# Designing a minibinder for Pantoea YmgB/AriR

The target is the biofilm development protein YmgB/AriR from Pantoea.

Target sequence: MDDEALSDAIAACRLLFGQAVMEIVTEDKPVTREAISEKIHQMFTDINPEAEPVMTLAISLLSRRTD

Starting binder sequence: SFRTLYKVLKMIRRGQKRVVKQHIDDEEIQKLLDQAEKKVEEIKKALKNPDVPDEVIQKLLRELIDILEKISEKVWKILMKIKAEEANN

None of these binders has been made or tested, so every structure and binding effect is a prediction.

## Design 1: M11L+V19I+W76F

Each design modifies the template, the best binder so far. Binder Met11 rests against target Met43, Phe44 and Ile47, Val19 against target Met22, and Trp76 against target Val21 and Met22. Should we expect these replacements to boost binding?

Result: No, expect little change, so the template stays. Leu11 keeps the same partners, Ile19 adds target Glu23 and Thr26, and Phe76 loses target Val21. These conservative swaps probably preserve the hydrophobic fit.

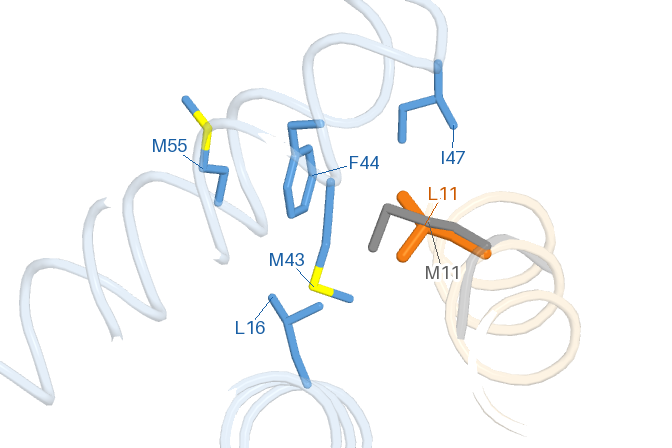
M11L near target Met43, Phe44 and Ile47, with the old side chain gray, the new one orange and target residues blue. Each close-up shows one of several predicted models, with close polar atoms joined by dashes; a bond that most other predictions lack is treated as absent in the text.

## Design 2: T4A+V19I+S72Q

In the binder's first helix, Thr4 touches target Ala51 and Val19 touches target Met22. In its third, Ser72 grazes target Leu15 and Met22. Is predicted binding diminished?

Result: No, it is enhanced, and this becomes the template. Ala4 makes only slight contact, and Ile19 adds target Glu23. Gln72 hydrogen-bonds to the backbone of target Leu15 and lies against that residue, Gly18 and Met22. Its longer reach may explain the gain, though it is not tested alone.

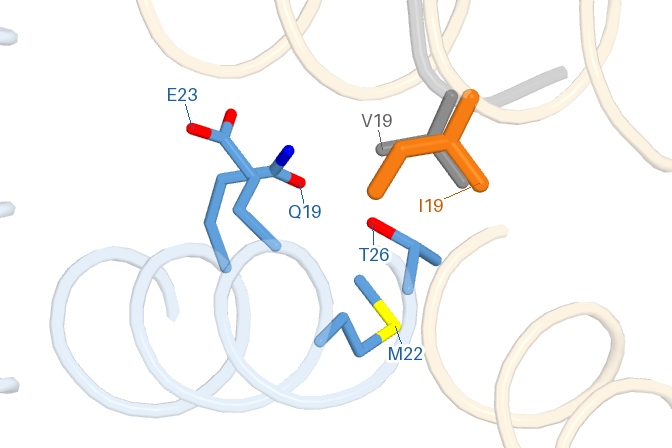
V19I near target Met22 and Glu23.

## Design 3: K7Y+M11L+W76F

Binder Lys7 skims target Ile47 and Asn48, Met11 meets target Met43, Phe44 and Ile47, and Trp76 covers target Val21, Met22 and Val25. True or false: variant and template are predicted to bind about equally?

Result: False; the variant is predicted to bind better and becomes the template. Tyr7 lies across target Ile47, Asn48 and Glu50, while Leu11 and Phe76 have fewer partners than their predecessors. Both appeared in the neutral design 1, so the tyrosine's broad ring is the likeliest contributor.

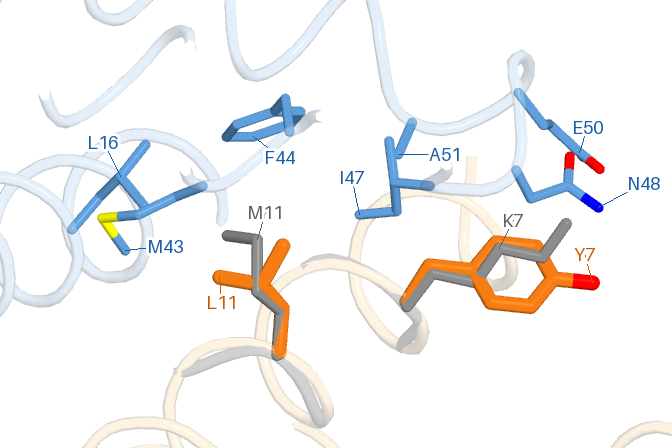
M11L and K7Y near target Met43, Ile47, Asn48 and Glu50.

## Design 4: Q16N+I65E+L68Q

Binder Gln16 brushes target Gln19, Ile65 contacts target Asp8 and Ala11, and Leu68 leans on target Leu15. Would you estimate that these replacements strengthen, weaken or preserve binding?

Result: They weaken it greatly, by this estimate. The binder shifts, with Glu65 forming a salt bridge to target Arg14, and Asn16 and Gln68 hydrogen-bonding to target Gln19. Binder Val8 and Ile12 lose hydrophobic contacts, which the new polar bonds apparently cannot make up for.

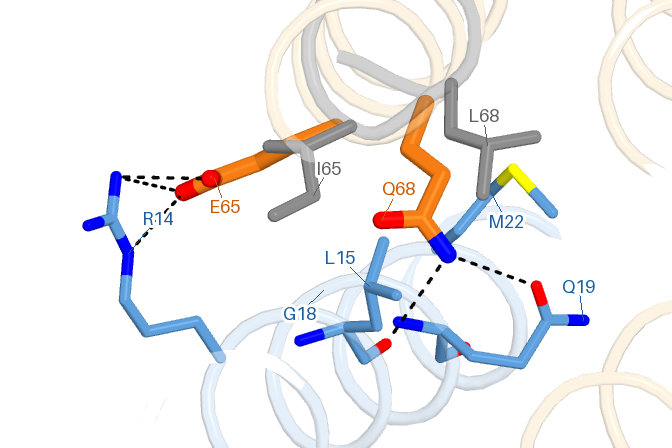
I65E and L68Q near target Arg14, Leu15 and Gln19, with the old binder laid onto the new pose.

## Design 5: Y7R+V8S+I19T

Binder Tyr7 covers target Ile47, Asn48 and Glu50, Val8 meets target Phe44 and Val54, and Ile19 meets target Met22 and Glu23. Is this set predicted to help, hurt or be neutral?

Result: It hurts the prediction badly, leaving no reliable binding position. All three replacements are more polar, probably depriving the first helix of its hydrophobic grip.

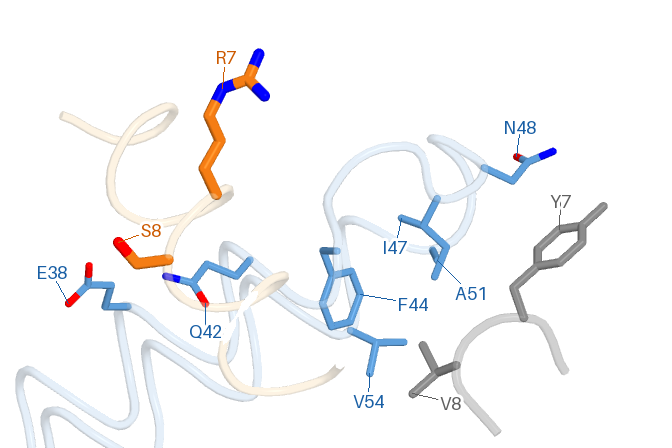
V8S and Y7R near target Phe44, Ile47 and Val54, with the variant laid onto the earlier pose.

## Design 6: L5V+L9M+G15A

Binder Leu5 touches target Asp8, Leu9 grazes target Ala12 and Leu15, and the backbone of Gly15 hydrogen-bonds to target Gln19. Should we expect a boost in binding?

Result: No, expect a steep decline. Val5 and Met9 hold no lasting contact, and Ala15 loses the hydrogen bond. Even a methyl group may obstruct the close approach that glycine allows.

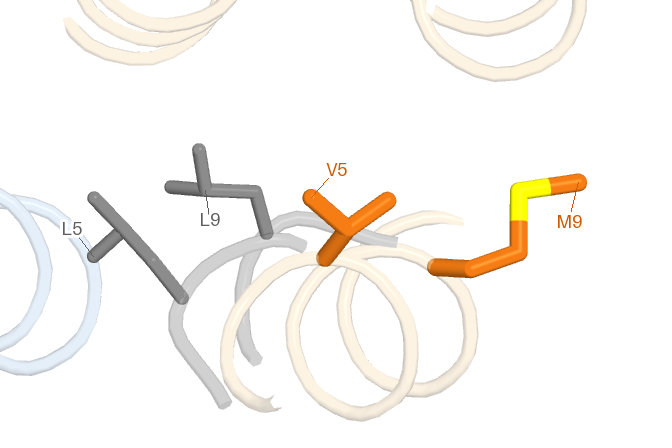
L5V and L9M, with the old binder laid onto the new pose and no target residue near enough to draw.

## Design 7: I12Y+M80V+K83I

Binder Ile12 nestles against target Leu15 and Leu16. Met80 and Lys83 touch target Val25, and Lys83 forms a salt bridge with target Asp28. Is predicted binding diminished?

Result: Yes, sharply, with no convincing complex modelled. Tyrosine may be too bulky beside the target's leucines, and isoleucine cannot form the salt bridge.

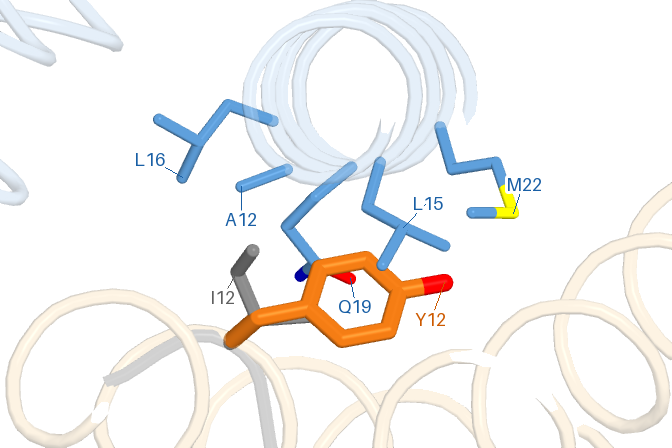
I12Y near target Leu15 and Leu16.

## Design 8: S1H+R18N+E69W

Binder Ser1 brushes target Glu50, Arg18 forms a salt bridge with target Glu23, and Glu69 touches target Leu15. True or false: variant and template are predicted to bind about equally?

Result: True, and the template stays. His1 grazes target Ala5, Asn18 loses the salt bridge, and Trp69 lies against target Arg14 and Leu15. Either the bridge matters little or gains elsewhere offset it.

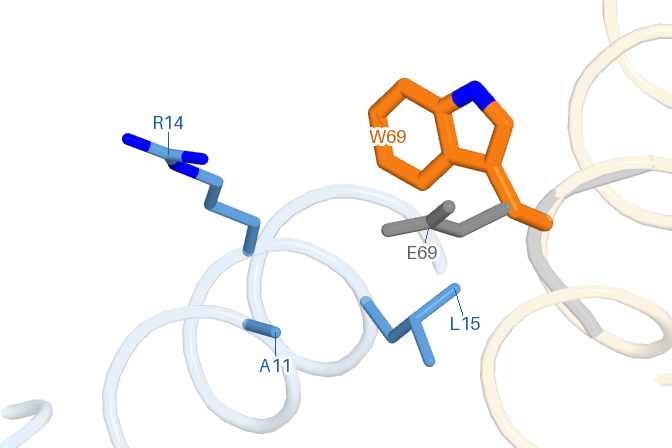
E69W near target Arg14 and Leu15.

## Design 9: S1F+H23Y+Q72A

Binder Ser1 skims target Glu50, His23 rests on target Thr26, and Gln72 bonds to the backbone of target Leu15 while touching Gly18 and Met22. By your best estimate, is binding strengthened, weakened or preserved?

Result: It is greatly weakened by this estimate, and the binder's placement becomes uncertain. Alanine lacks glutamine's reach and side-chain hydrogen bond, making Q72A a plausible but unproven cause.

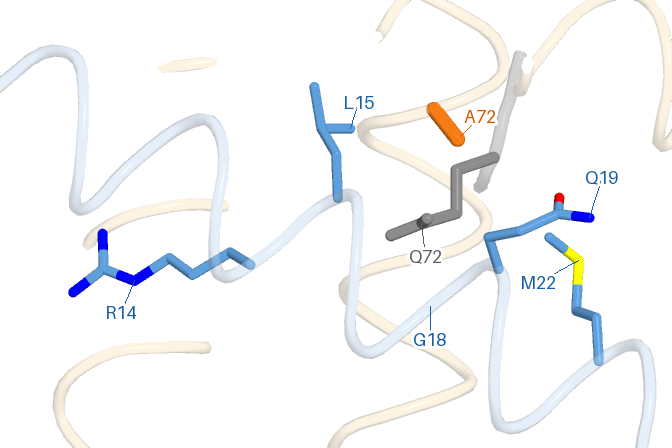
Q72A near target Leu15, Gly18 and Met22.

## Design 10: L5K+L11F+H23N

Binder Leu5 meets target Asp8, Leu11 meets target Met43 and Ile47, and His23 meets target Thr26. How would you rate the predicted effect: helpful, harmful or neutral?

Result: Very harmful to predicted binding, with no dependable arrangement emerging. A rigid phenyl ring may not fit where methionine and leucine do, though either other replacement could be responsible.

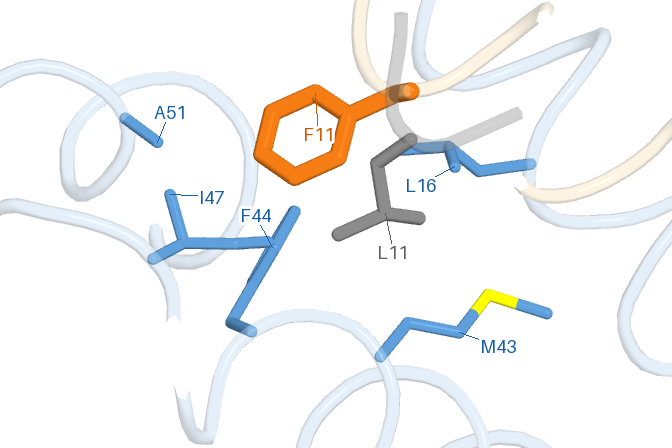
L11F near target Met43, Phe44 and Ile47.

## Design 11: L11H+I65V+L68R

Binder Leu11 contacts target Met43 and Ile47, Ile65 contacts target Asp8 and Ala11, and Leu68 contacts target Leu15. Should we expect stronger binding?

Result: No, expect a decline. His11 keeps its partners and adds target Asp46, and Arg68 still touches target Leu15, but Val65 makes only glancing contact. Binder Tyr7 loses target Ile47, and Val8 loses target Phe44. Polar groups probably suit these greasy patches less well.

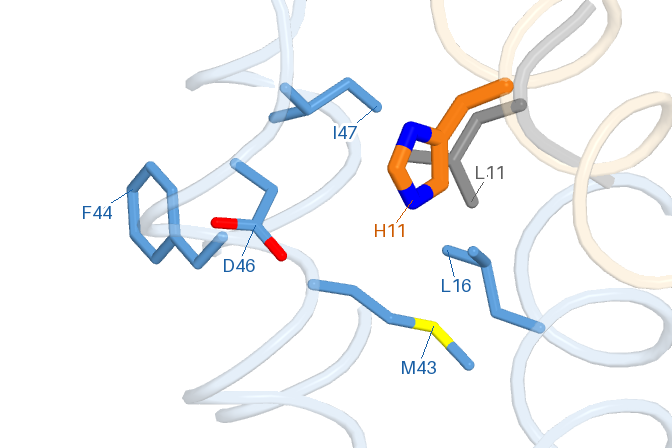
L11H near target Met43, Asp46 and Ile47.

## Design 12: Y7F+R18S+E69Q

Binder Tyr7 spans target Ile47, Asn48 and Glu50, Arg18 pairs with target Glu23, and Glu69 touches target Leu15. Is predicted binding diminished?

Result: Yes, severely, and no trustworthy pose is found. Design 8 tolerated other replacements at binder positions 18 and 69, so suspicion falls on the loss of tyrosine's hydroxyl group.

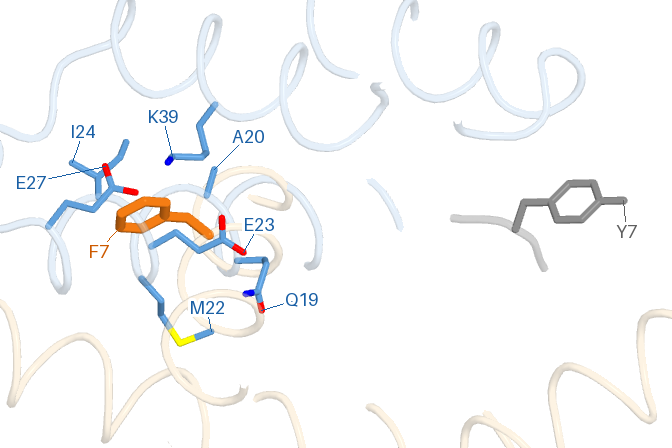
Y7F, with the variant laid onto the earlier pose and target Gln19, Met22 and Glu23 among the residues drawn.

## Design 13: A4M+Y7T+Q16R

Binder Ala4 grazes target Glu50, Ala51 and Val54, Tyr7 covers target Ile47, Asn48 and Glu50, and Gln16 brushes target Gln19. True or false: variant and template are predicted to bind about equally?

Result: False; the variant is predicted to bind far worse, with no credible docking. Threonine probably cannot cover the surface that tyrosine does, and methionine may crowd binder position 4.

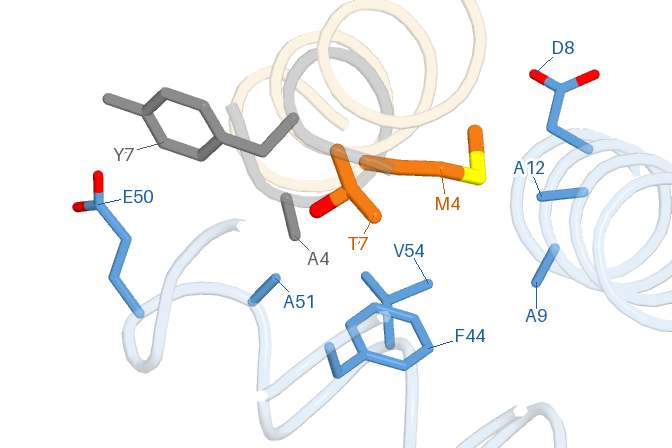
Y7T and A4M near target Glu50, Ala51 and Val54.

## Design 14: I12V+R18Q+Q58M

Binder Ile12 sits against target Leu15 and Leu16, Arg18 pairs with target Glu23, and Gln58 skims target Glu4, Ala5 and Asp8. Would you estimate that binding is strengthened, weakened or preserved?

Result: Preserved, by this estimate, and the template stays. Val12, branched like isoleucine, keeps both leucine contacts, and Met58 touches target Asp8. Gln18 loses the salt bridge, which again seems dispensable.

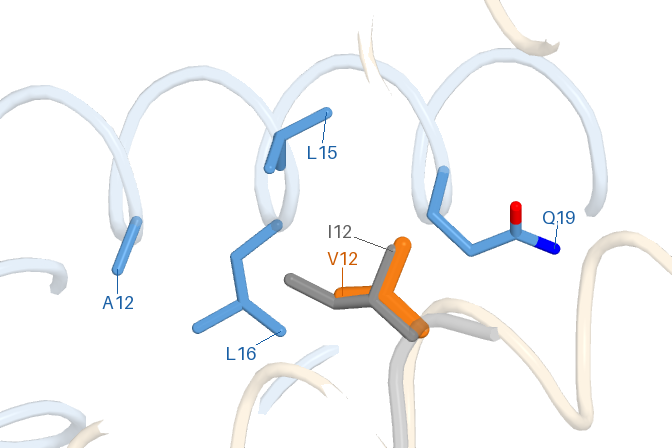
I12V near target Leu15 and Leu16.

## Design 15: K10E+H23Y+D66K

Binder His23 touches target Thr26, while Lys10 and Asp66 make no persistent contact with the target. Is this set predicted to help, hurt or be neutral?

Result: It helps predicted binding and becomes the template. Tyr23 keeps target Thr26, Glu10 and Lys66 remain out of contact, and binder Arg62 now lies against target Asp8. These contacts do not clearly explain the gain. H23Y also appeared in design 9, suggesting that the other replacements caused that loss.

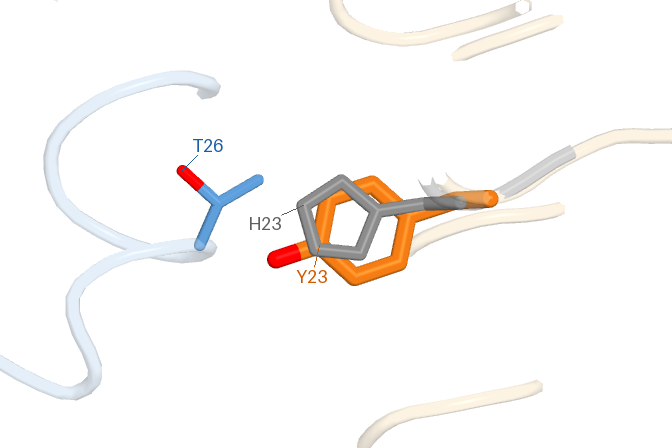
H23Y beside target Thr26.

## Design 16: R3L+A4Y+I12L

Binder Arg3 touches target Glu50, Ala4 grazes target Glu50, Ala51 and Val54, and Ile12 meets target Leu15 and Leu16. Should we expect a boost in binding?

Result: No, expect a large decline. Leu3 loses contact, Tyr4 presses on target Val54, and Leu12 adds target Gln19. Hydrogen bonds from binder Ser1 to target Glu50 and from Tyr7 to target Asn48 disappear. The bulky Tyr4 or differently branched Leu12 may unseat the helix.

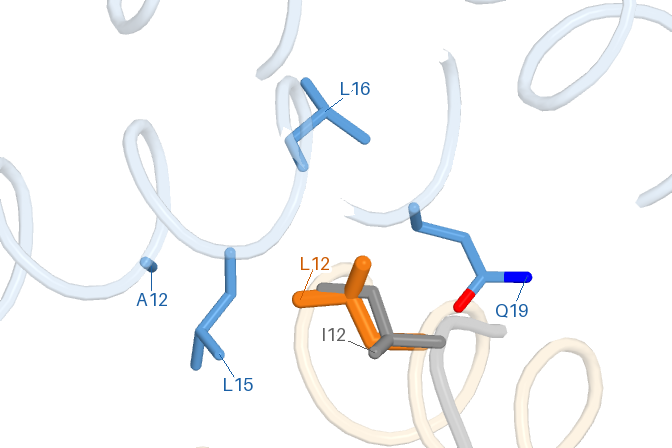
I12L near target Leu15, Leu16 and Gln19.

## Design 17: A4I+Y7K+Q58R

Binder Ala4 lightly touches target Glu50, Ala51 and Val54, and Gln58 skims target Glu4, Ala5 and Asp8. Tyr7 covers target Ile47, Asn48 and Glu50, hydrogen-bonding to Asn48. Is predicted binding diminished?

Result: Yes, greatly. Ile4 meets target Pro53, and Arg58 forms salt bridges with target Glu4 and Asp8, but Lys7 retains only target Ile47. Added charge pairs apparently cannot compensate for the disturbed first helix.

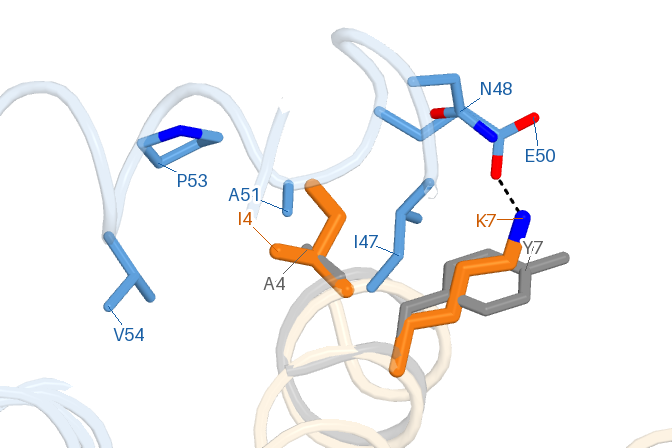
Y7K and A4I near target Ile47, Asn48 and Pro53.

## Design 18: Y7D+E41D+K59Q

Binder Tyr7 hydrogen-bonds to target Asn48 and covers the neighboring Ile47 and Glu50. Binder Glu41, in the second helix, and Lys59, in the third, hold no lasting target contact. True or false: variant and template are predicted to bind about equally?

Result: False; the variant is predicted to bind far worse. Asp41 and Gln59 remain out of contact. Asp7 keeps target Ile47 and the hydrogen bond but loses target Glu50, which its charge may repel. The bond alone seems insufficient without the ring.

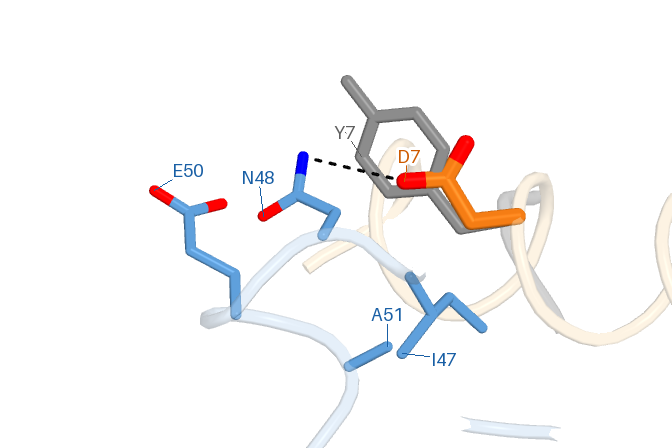
Y7D near target Ile47, Asn48 and Glu50.

## What the target wants

The best binder is design 15, predicted to bind far better than the start, with a confidently modelled interface. It carries T4A+K7Y+K10E+M11L+V19I+H23Y+D66K+S72Q+W76F.

Final sequence: SFRALYYVLELIRRGQKRIVKQYIDDEEIQKLLDQAEKKVEEIKKALKNPDVPDEVIQKLLRELIKILEKIQEKVFKILMKIKAEEANN

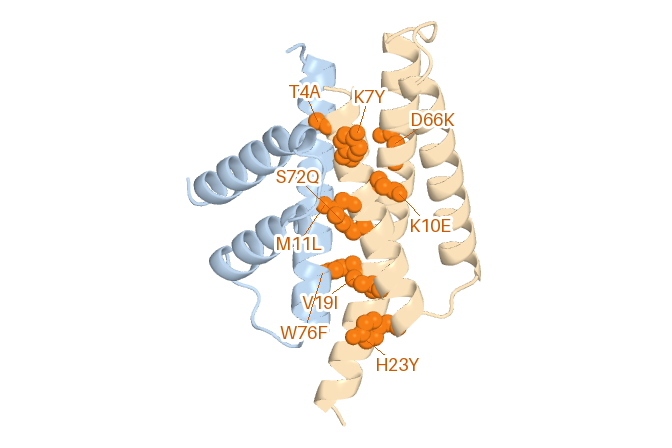
The final complex, with the target pale blue, the binder pale orange and side chains that differ from the start as orange spheres.

The predictions favor a largely hydrophobic face on the binder's first and third helices, although no replacement was tested alone. On the first, they favor Tyr7 against target Ile47, Asn48 and Glu50; every design that removes it fares far worse. They also favor Val8 against target Phe44 and Val54, leucine or methionine at position 11 by target Met43, and isoleucine or valine at 12 by target Leu15 and Leu16. Position 4 seems best kept small and 15 kept as glycine, with Ile19 and Tyr23 covering target Met22 and Thr26.

On the third helix, the predictions favor hydrophobic Ile65 and Leu68 near target Ala11 and Leu15, and Gln72 reaching the backbone of target Leu15. Binder Val75, Phe76, Leu79 and Met80 continue the face over target Met22 and Val25. Binder Arg62 and Lys83 add salt bridges to the target's acidic residues, while the bridge from Arg18 appears optional.

The predictions argue against bulky residues at binder position 4, rings at 11 or 12, and trading hydrophobic contacts for extra polar bonds.